# Antibody substitutions against a clostridial HIT domain-containing protein

The target is a HIT domain-containing protein from Clostridia.

Target sequence: MDCIFCKIANGEIPSSKVYEDDKILAFNDLNPVAPYHILVIPKKHYASILDVPAEEMGIIADIHNAINTIAKEKGFDKTGFRIINNCGEDGGQEVKHIHYHVLAGKKLPNYEAEEK

Starting Fv, with heavy chain (HC) and light chain (LC) each numbered sequentially: VH: DVQLQESGPSLVKPSQTLSLTCSVTGDSVSDGVWSWIRKFPGNRLEYMGFVLFNGVTNYNPSLKSRISITRDTSKNQYYLDLNSVTTEDTATYYCANYALSYWGQGTLVTVSA VL: DIVLTQSPATLSVTPGNSVSLSCRASQSIGKFLHWYQQKSHESPRLLIKYASQRLSGIPSRFSGSGSGTDFTLSINSVETEDFGMYFCQQNYEISITFGGGTKLEIK

Co-folded model of the target and the binder:
Amino acid sequence: MDCIFCKIANGEIPSSKVYEDDKILAFNDLNPVAPYHILVIPKKHYASILDVPAEEMGIIADIHNAINTIAKEKGFDKTGFRIINNCGEDGGQEVKHIHYHVLAGKKLPNYEAEEK
Amino acid sequence: DVQLQESGPSLVKPSQTLSLTCSVTGDSVSDGVWSWIRKFPGNRLEYMGFVLFNGVTNYNPSLKSRISITRDTSKNQYYLDLNSVTTEDTATYYCANYALSYWGQGTLVTVSA
Amino acid sequence: DIVLTQSPATLSVTPGNSVSLSCRASQSIGKFLHWYQQKSHESPRLLIKYASQRLSGIPSRFSGSGSGTDFTLSINSVETEDFGMYFCQQNYEISITFGGGTKLEIK
């Protein structure tokens, strides 16, 4: 598989790791937009949230459990954080392996529509 | 079945540049992350650095002023240059993938006048 | 840099006995700890990845355990081909480091 996130999960590509268990890997984004910008992925390849079979949706709970653990460990459980999952081109998904952005460590911008 | 093979001189004089080549077969240098490691007399291993598939490098801070890792994707090779060597750079040098699951056979480089 | 401290430096054992080799990290590294064997005149060989995952072809007498800062490689019923150097390695940070090694030798 030529997926860059699969290669990160199996150790073929270096990453600055934050959390790992049997199913989940979390690592720092190379181009952070906040003091904490963490990517959380399943180790198993799913192209997007739409590609997770209904019977495997437990993996999403595993991702959120990992995020809770990370938030407590880093201390932003007390100050707040934002979780973003982008799906498809209009959603801004750049890597076709499901991933969750966790942003924390500052007051995050309000959600606003782009102006022309 | 990925295979790696080191080549280069076995003797280098102090103050010169140590230059080694790693030839890769069974995988493409442009598709992975490729490392240099050395083992000193006394069996201490030191990770020297890597080159990514896009040419970006990361070096051991203790070597960063002296080390260069480059690649030639047309030859499917990557290279180590270590400048200003001293006798303390005498070691067996290995090339390996980043996961350190495939290693070359190693080449002993002696730094001596 | 993350420092990995291996102990003991040398471990003498009679074949058939079991041993445990220790690796301690200077900070928590989760399970990002890997074990290598290096015999004389050979390249290092990956035995165990992610603290406990034995590679295909590695005998079941090798096992790994631990997480965080304290890790153990166990060899049950040591065989004569097992003598050599054992190294731990971390890739929690992008800057890979190795432990100082444990020499396993015949008693």
């Amino acid at each position: 598989m030529d997926c860059i996130f699969c290669k990160i999960a199996n150790g073929e590509i270096p990453s600055s790791k934050v959390y790992e268990d049997d199913k989940i890997l979390a690592f720092n984004d190379l181009n952070p937009v906040a003091p904490y910008h963490i990517l959380v992925i399943p180790k198993k390849h799913y192209a997007s949230i739409l590609d997770v079979p209904a019977e495997e949706m437990g993996i999403i709970a595993d991702i959120h459990n990992a995020i809770n653990t990370i938030a407590k460990e880093k201390g932003f459980d007390k100050t707040g954080f934002r979780i973003i999952n982008n799906c498809g081109e209009d959603g801004g998904q750049e890597v076709k392996h499901i991933h969750y952005h966790v942003l924390a460590g500052k007051k995050l911008p309000n959600y606003e529509a782009e102006e022309k | 079945d990925v295979q790696l093979q080191e080549s280069g001189p076995s003797l280098v004089k102090p103050s010169q540049t140590l230059s080694l080549t790693c030839s890769v077969t069974g995988d493409s240098v442009s598709d992975g992350v490729w490392s240099w490691i050395r083992k000193f007399p006394g069996n201490r291993l030191e990770y020297m650095g890597f080159v990514l598939f896009n040419g970006v490098t990361n070096y051991n801070p203790s070597l960063k002023s002296r080390i260069s890792i480059t690649r030639d994707t047309s030859k499917n090779q990557y290279y180590l240059d270590l400048n200003s060597v001293t006798t303390e750079d005498t070691a067996t040098y290995y090339c390996a993938n980043y996961a350190l699951s495939y290693w070359g056979q190693g080449t002993l480089v002696t730094v001596s006048a | 840099d993350i420092v990995l401290t291996q102990s003991p430096a040398t471990l003498s054992v009679t074949p058939g006995n079991s041993v445990s080799l220790s690796c301690r990290a200077s900070q928590s590294i989760g399970k990002f700890l890997h074990w290598y064997q290096q015999k004389s005149h050979e390249s290092p060989r990956l035995l165990i990845k992610y603290a406990s995952q034995r590679l295909s072809g590695i005998p079941s007498r090798f096992s790994g355990s631990g997480s965080g800062t304290d890790f153990t490689l166990s060899i049950n019923s040591v065989e004569t081909e097992d003598f050599g150097m054992y190294f731990c390695q971390q890739n929690y940070e992008i800057s890979i480091t190795f432990g100082g090694g444990t020499k396993l030798e015949i008693k």

All structures and binding effects here are computed, and only experiments could confirm them.

## The loop around target P14

The first variant combines HC Y98->W and LC E93->N, and it is predicted to bind far less strongly than the starting design. HC Y98, in CDR-H3, rests against target I13 and P14, while LC E93, in CDR-L3, only grazes target S15. Tryptophan may be too bulky here, but the variant cannot be placed reliably on the target, so the cause is uncertain. The starting sequence remains the working design.

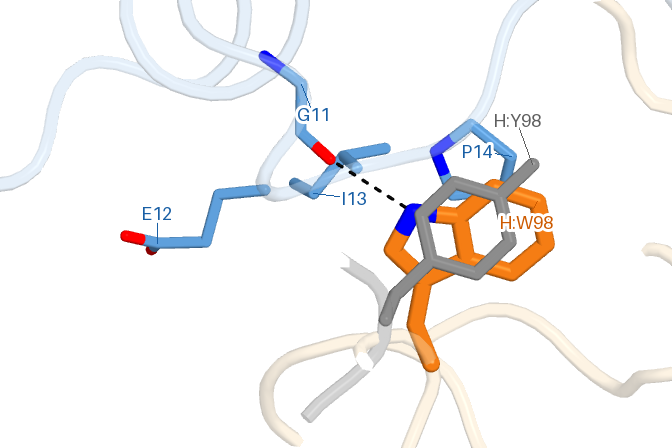
HC Y98->W beside target G11 to P14, with the old side chain gray, the new one orange and target residues blue. These views use one predicted model apiece and draw its polar contacts as dashes; the text goes by what most predictions agree on, which may be fewer bonds.

HC L52->I with LC Y50->W seems, in the model, to diminish affinity sharply. HC L52 skims target P14, and LC Y50 lies lightly along target A9, N10, G11 and E20. Earlier branching or a larger ring could disturb these margins, though no dependable complex emerges to show it.

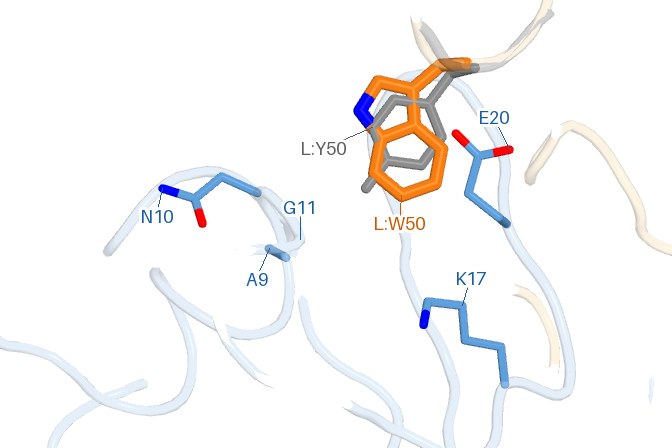
LC Y50->W, overlaid on the earlier pose, near target N10, G11 and E20.

Carrying HC L52->I and LC I94->Y, the binder is expected to attach much less firmly. LC I94 sits against target P14 and S15, where a rigid aromatic ring may not fit. The binding mode is again unresolved, and the recurring HC substitution is an equally plausible cause.

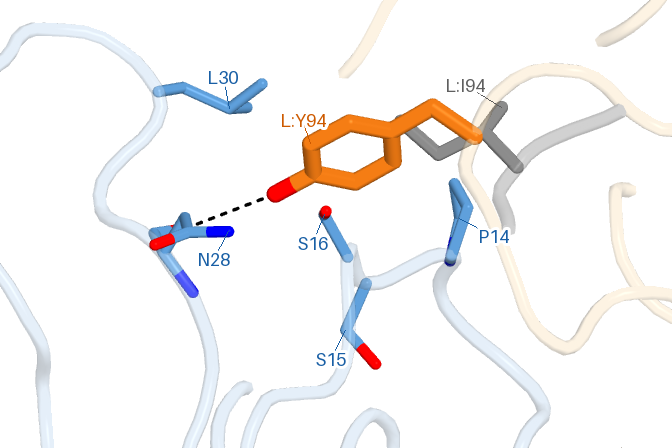
LC I94->Y near target P14, S15 and L30.

There is reason to expect that HC Y98->N with LC I94->Q makes binding far weaker. Both original side chains cover target P14. Polar amides probably suit a proline ring less well, although the new contacts cannot be assigned.

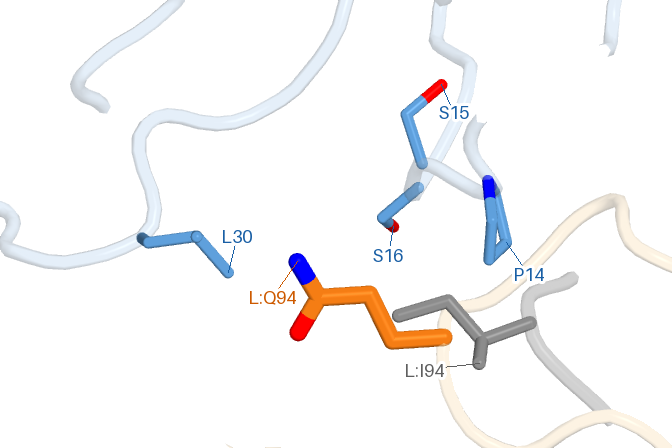
LC I94->Q beside target P14, S15, S16 and L30.

With HC V33->A and LC F32->G, the modelled binder holds the target about as firmly as before. The alanine keeps target P14 but loses I13, and the glycine gives up the ring's contacts with target K17, E20 and L25. Meanwhile HC L52, F53 and Y98 gain packing against target P14, I4 and E12, respectively, which may compensate. The working design stays unchanged.

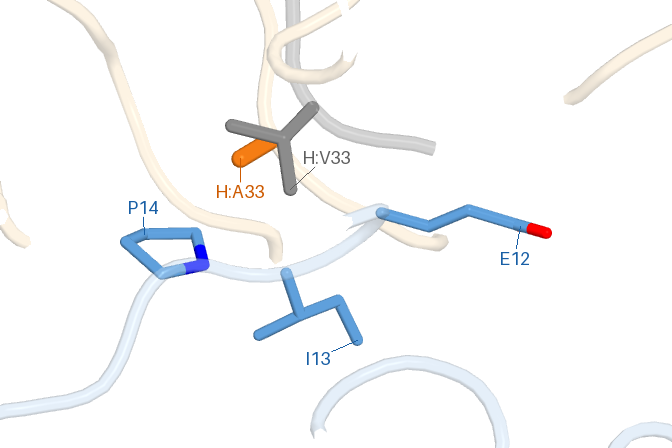
HC V33->A beside target E12, I13 and P14.

It seems that the variant with HC Y98->H and LC E93->Y binds far less strongly, according to the prediction. Histidine offers target I13 and P14 a smaller, more polar ring, while tyrosine adds bulk near target S15. Without a trustworthy structure, either could be responsible.

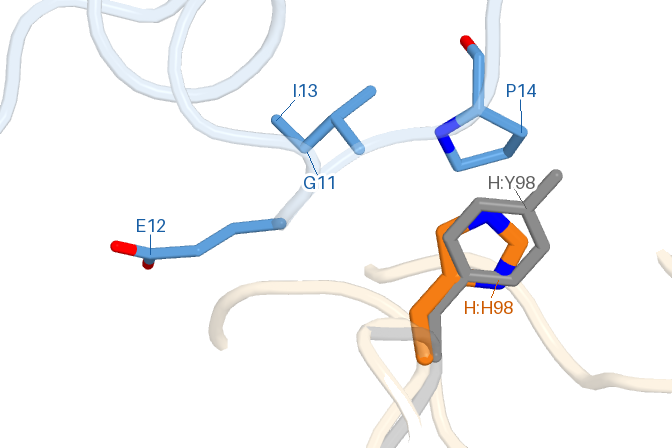
HC Y98->H, overlaid on the earlier pose, beside target G11 to P14.

## The strand around target K17

HC A99->G with LC Y92->S is predicted to diminish affinity greatly. HC A99 brushes target G11, and LC Y92 lies against target K17. Glycine may loosen CDR-H3, and serine has little surface to lay along a lysine, but the model settles on no clear arrangement.

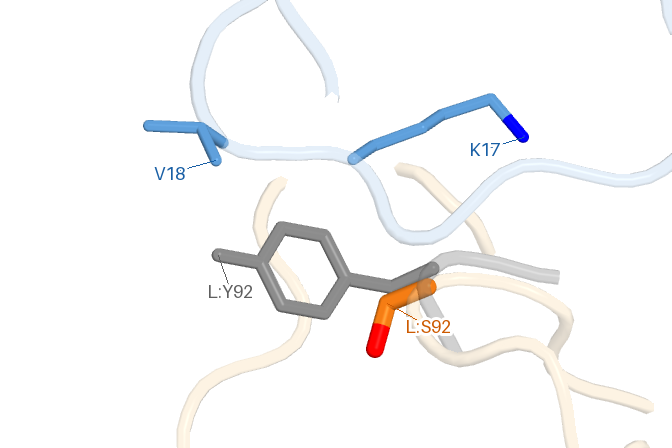
LC Y92->S beside target K17 and V18.

Carrying LC F32->E and LC Y50->F, the binder is expected to attach far less firmly, and its placement becomes uncertain. Glutamate puts a negative charge where the ring met target K17, E20 and L25, and phenylalanine removes a hydroxyl near target N10. Since the glycine variant tolerates losing the LC F32 ring, repulsion from target E20 or the missing hydroxyl is a likelier explanation than lost packing.

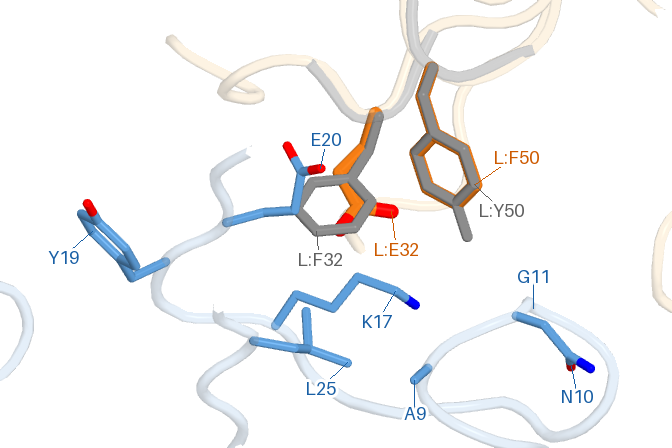
LC F32->E and LC Y50->F, overlaid on the earlier pose, near target N10, K17, E20 and L25.

There is reason to expect that LC Y92->K with LC I94->M makes binding much stronger. Like the tyrosine, LC K92 packs against target K17, but it also forms two hydrogen bonds to that residue's backbone, one from its own backbone. The flexible methionine keeps target P14 and S15 and reaches target L30, while LC E93 gains a hydrogen bond to target S16. CDR-L3 appears better seated along this stretch, and the variant becomes the working design.

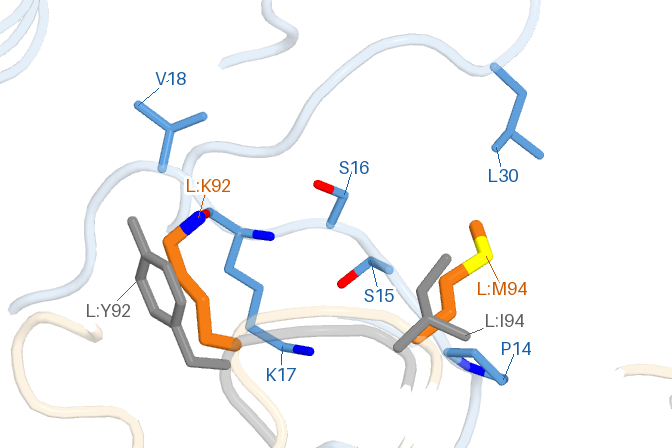
LC I94->M and LC Y92->K beside target P14 to V18 and L30.

## Target I13 and the surface around Y19

With HC F53->Y and HC Y98->F, the modelled binder holds the target much less firmly than the working design. HC Y53, in CDR-H2, adds target I4 to the existing I13 contact, and HC F98 still covers target I13 and P14. LC M94 loses target L30, but these modest shifts do not account for so large a drop.

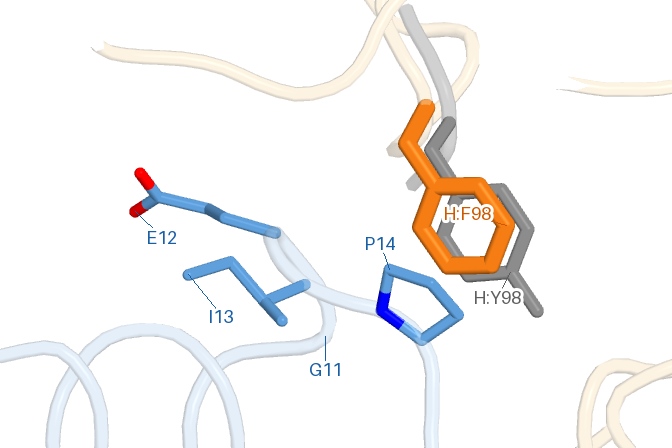
HC Y98->F beside target G11 to P14.

The variant with HC L52->H and LC F32->Y seems, by prediction, to bind far less strongly. It brings a polar ring near target P14 and adds a hydroxyl to the ring facing target K17, E20 and L25. Either group might be buried without a partner, though the complex is too uncertain to tell.

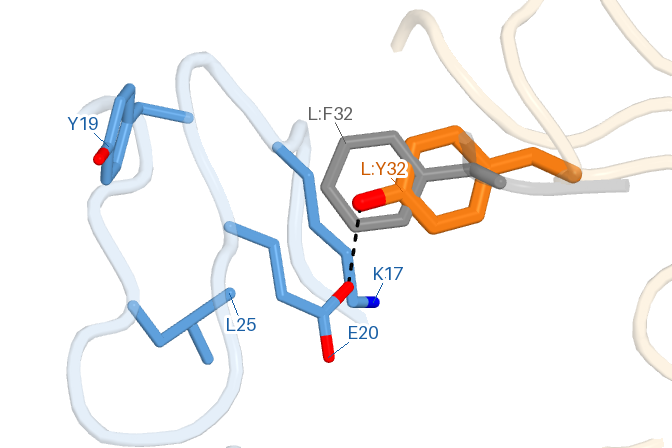
LC F32->Y beside target K17, Y19, E20 and L25.

HC F53->L with LC G30->L is predicted to enhance affinity. The HC leucine preserves the contact with target I13, so an aromatic ring appears unnecessary there. In CDR-L1, the glycine had no lasting contact, whereas leucine leans on target Y19. That added hydrophobic contact plausibly helps, and both substitutions enter the working design.

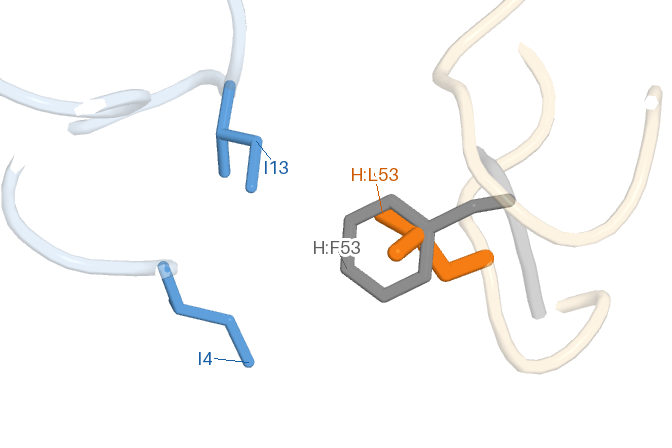
HC F53->L beside target I4 and I13.

Carrying HC V33->L and HC Y98->I, the binder is expected to attach much less firmly. Both positions press on target I13 and P14. Lengthening one and replacing the other's flat ring with a branched chain may spoil their joint fit, but no credible docked structure results.

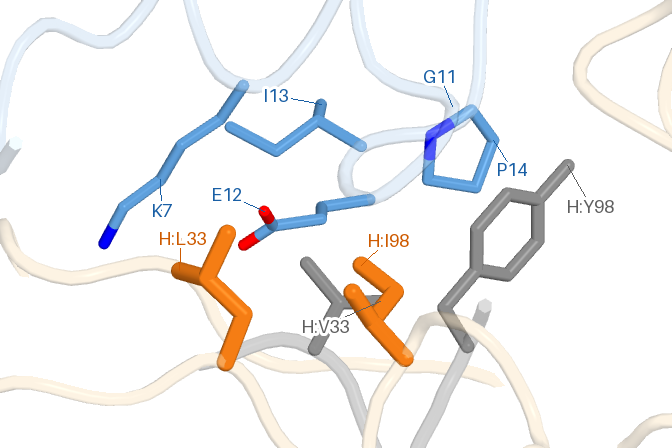
HC Y98->I and HC V33->L near target K7 and G11 to P14.

There is reason to expect that HC F50->Y with HC Y98->N makes binding weaker. HC Y50 keeps the phenylalanine's contact with target P14. HC N98 also stays on target P14 and hydrogen-bonds to the backbone of target G11, but loses I13. The new bond may not repay that lost packing, or the added hydroxyl may carry its own cost.

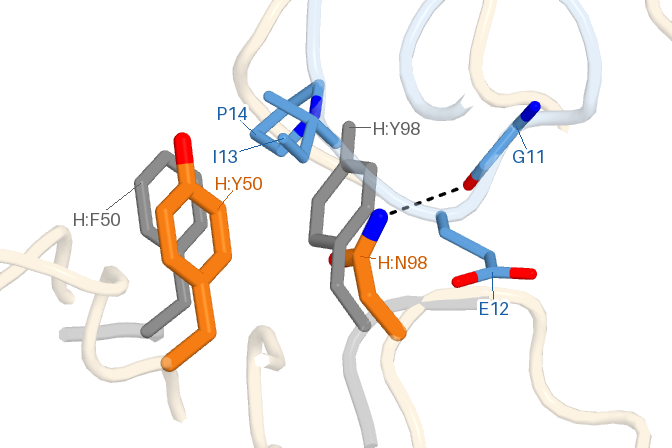
HC Y98->N and HC F50->Y beside target G11 to P14.

## The acidic patch and CDR-L3

With LC K31->R and LC N91->D, the modelled binder holds the target more firmly. The lysine hardly reaches target E20, whereas arginine's broad guanidinium group forms salt bridges with target E20 and D22, despite the like charge of target K43 nearby. LC D91 retains the asparagine's backbone hydrogen bond to target K17. The salt bridges are the likelier source of the gain, though neither substitution is tested alone. Both join the working design.

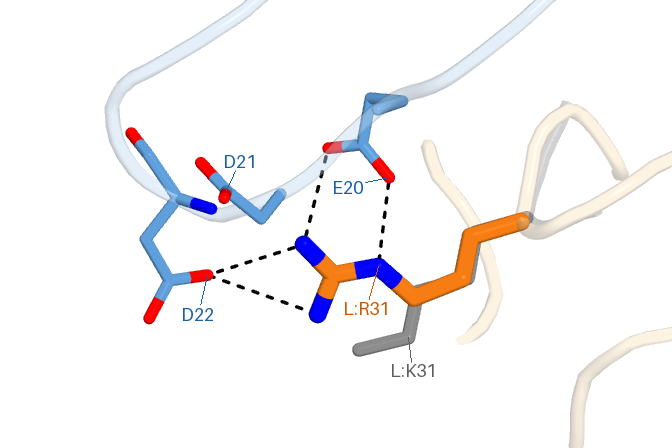
LC K31->R beside target E20, D21 and D22.

It seems that the variant with HC T57->A and LC M94->I has about the same predicted affinity as the working design. HC position 57 makes no persistent contact with either side chain. The restored isoleucine keeps target P14 and S15 but loses target L30. That contact therefore looks dispensable, which suggests that LC K92 supplied much of its pair's earlier gain. Neither substitution is kept.

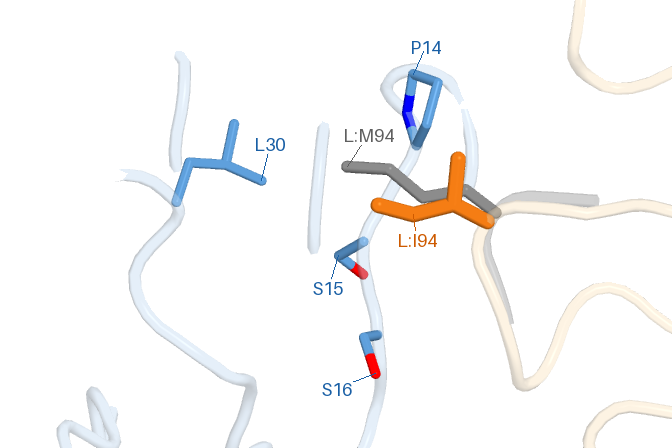
LC M94->I beside target P14, S15, S16 and L30.

## The assembled interface

The best design carries HC F53->L and LC G30->L, K31->R, N91->D, Y92->K and I94->M. It is predicted to bind far more strongly than the start, with a confidently modelled interface.

Final sequence: VH: DVQLQESGPSLVKPSQTLSLTCSVTGDSVSDGVWSWIRKFPGNRLEYMGFVLLNGVTNYNPSLKSRISITRDTSKNQYYLDLNSVTTEDTATYYCANYALSYWGQGTLVTVSA VL: DIVLTQSPATLSVTPGNSVSLSCRASQSILRFLHWYQQKSHESPRLLIKYASQRLSGIPSRFSGSGSGTDFTLSINSVETEDFGMYFCQQDKEMSITFGGGTKLEIK

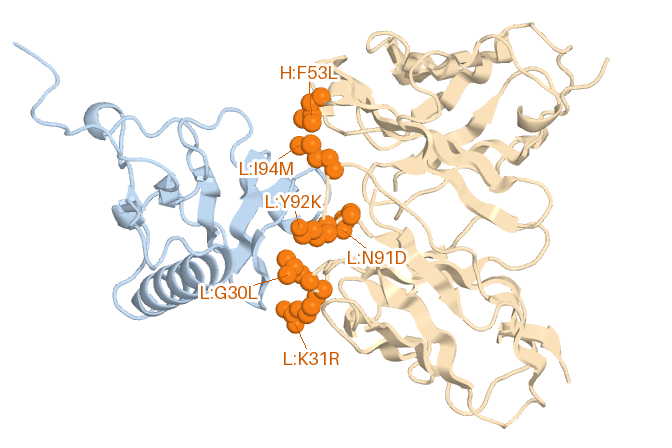
The whole final complex, with the target pale blue, the binder pale orange and side chains that differ from the start as orange spheres.

The predictions favor nonpolar cover for target I13 and P14, supplied by HC V33, F50, L52, L53 and Y98, with methionine or isoleucine at LC 94. Along target S16 and K17, they favor hydrogen bonds from LC D91, K92 and E93. CDR-L1 does best with leucine at LC 30 against target Y19 and arginine at LC 31 facing target E20 and D22, beside the packing of LC F32. Hydrogen bonds from HC D31 to target K7 and from LC Y50 to target N10 complete the interface.

The predictions argue most consistently against replacing HC Y98, since every variant that does so fares worse, even with phenylalanine. They also discourage changing HC L52 or LC Y50, placing glutamate or tyrosine at LC 32, and placing tyrosine or glutamine at LC 94. Each of these cautions rests on paired substitutions, so the blame for any single residue remains an inference.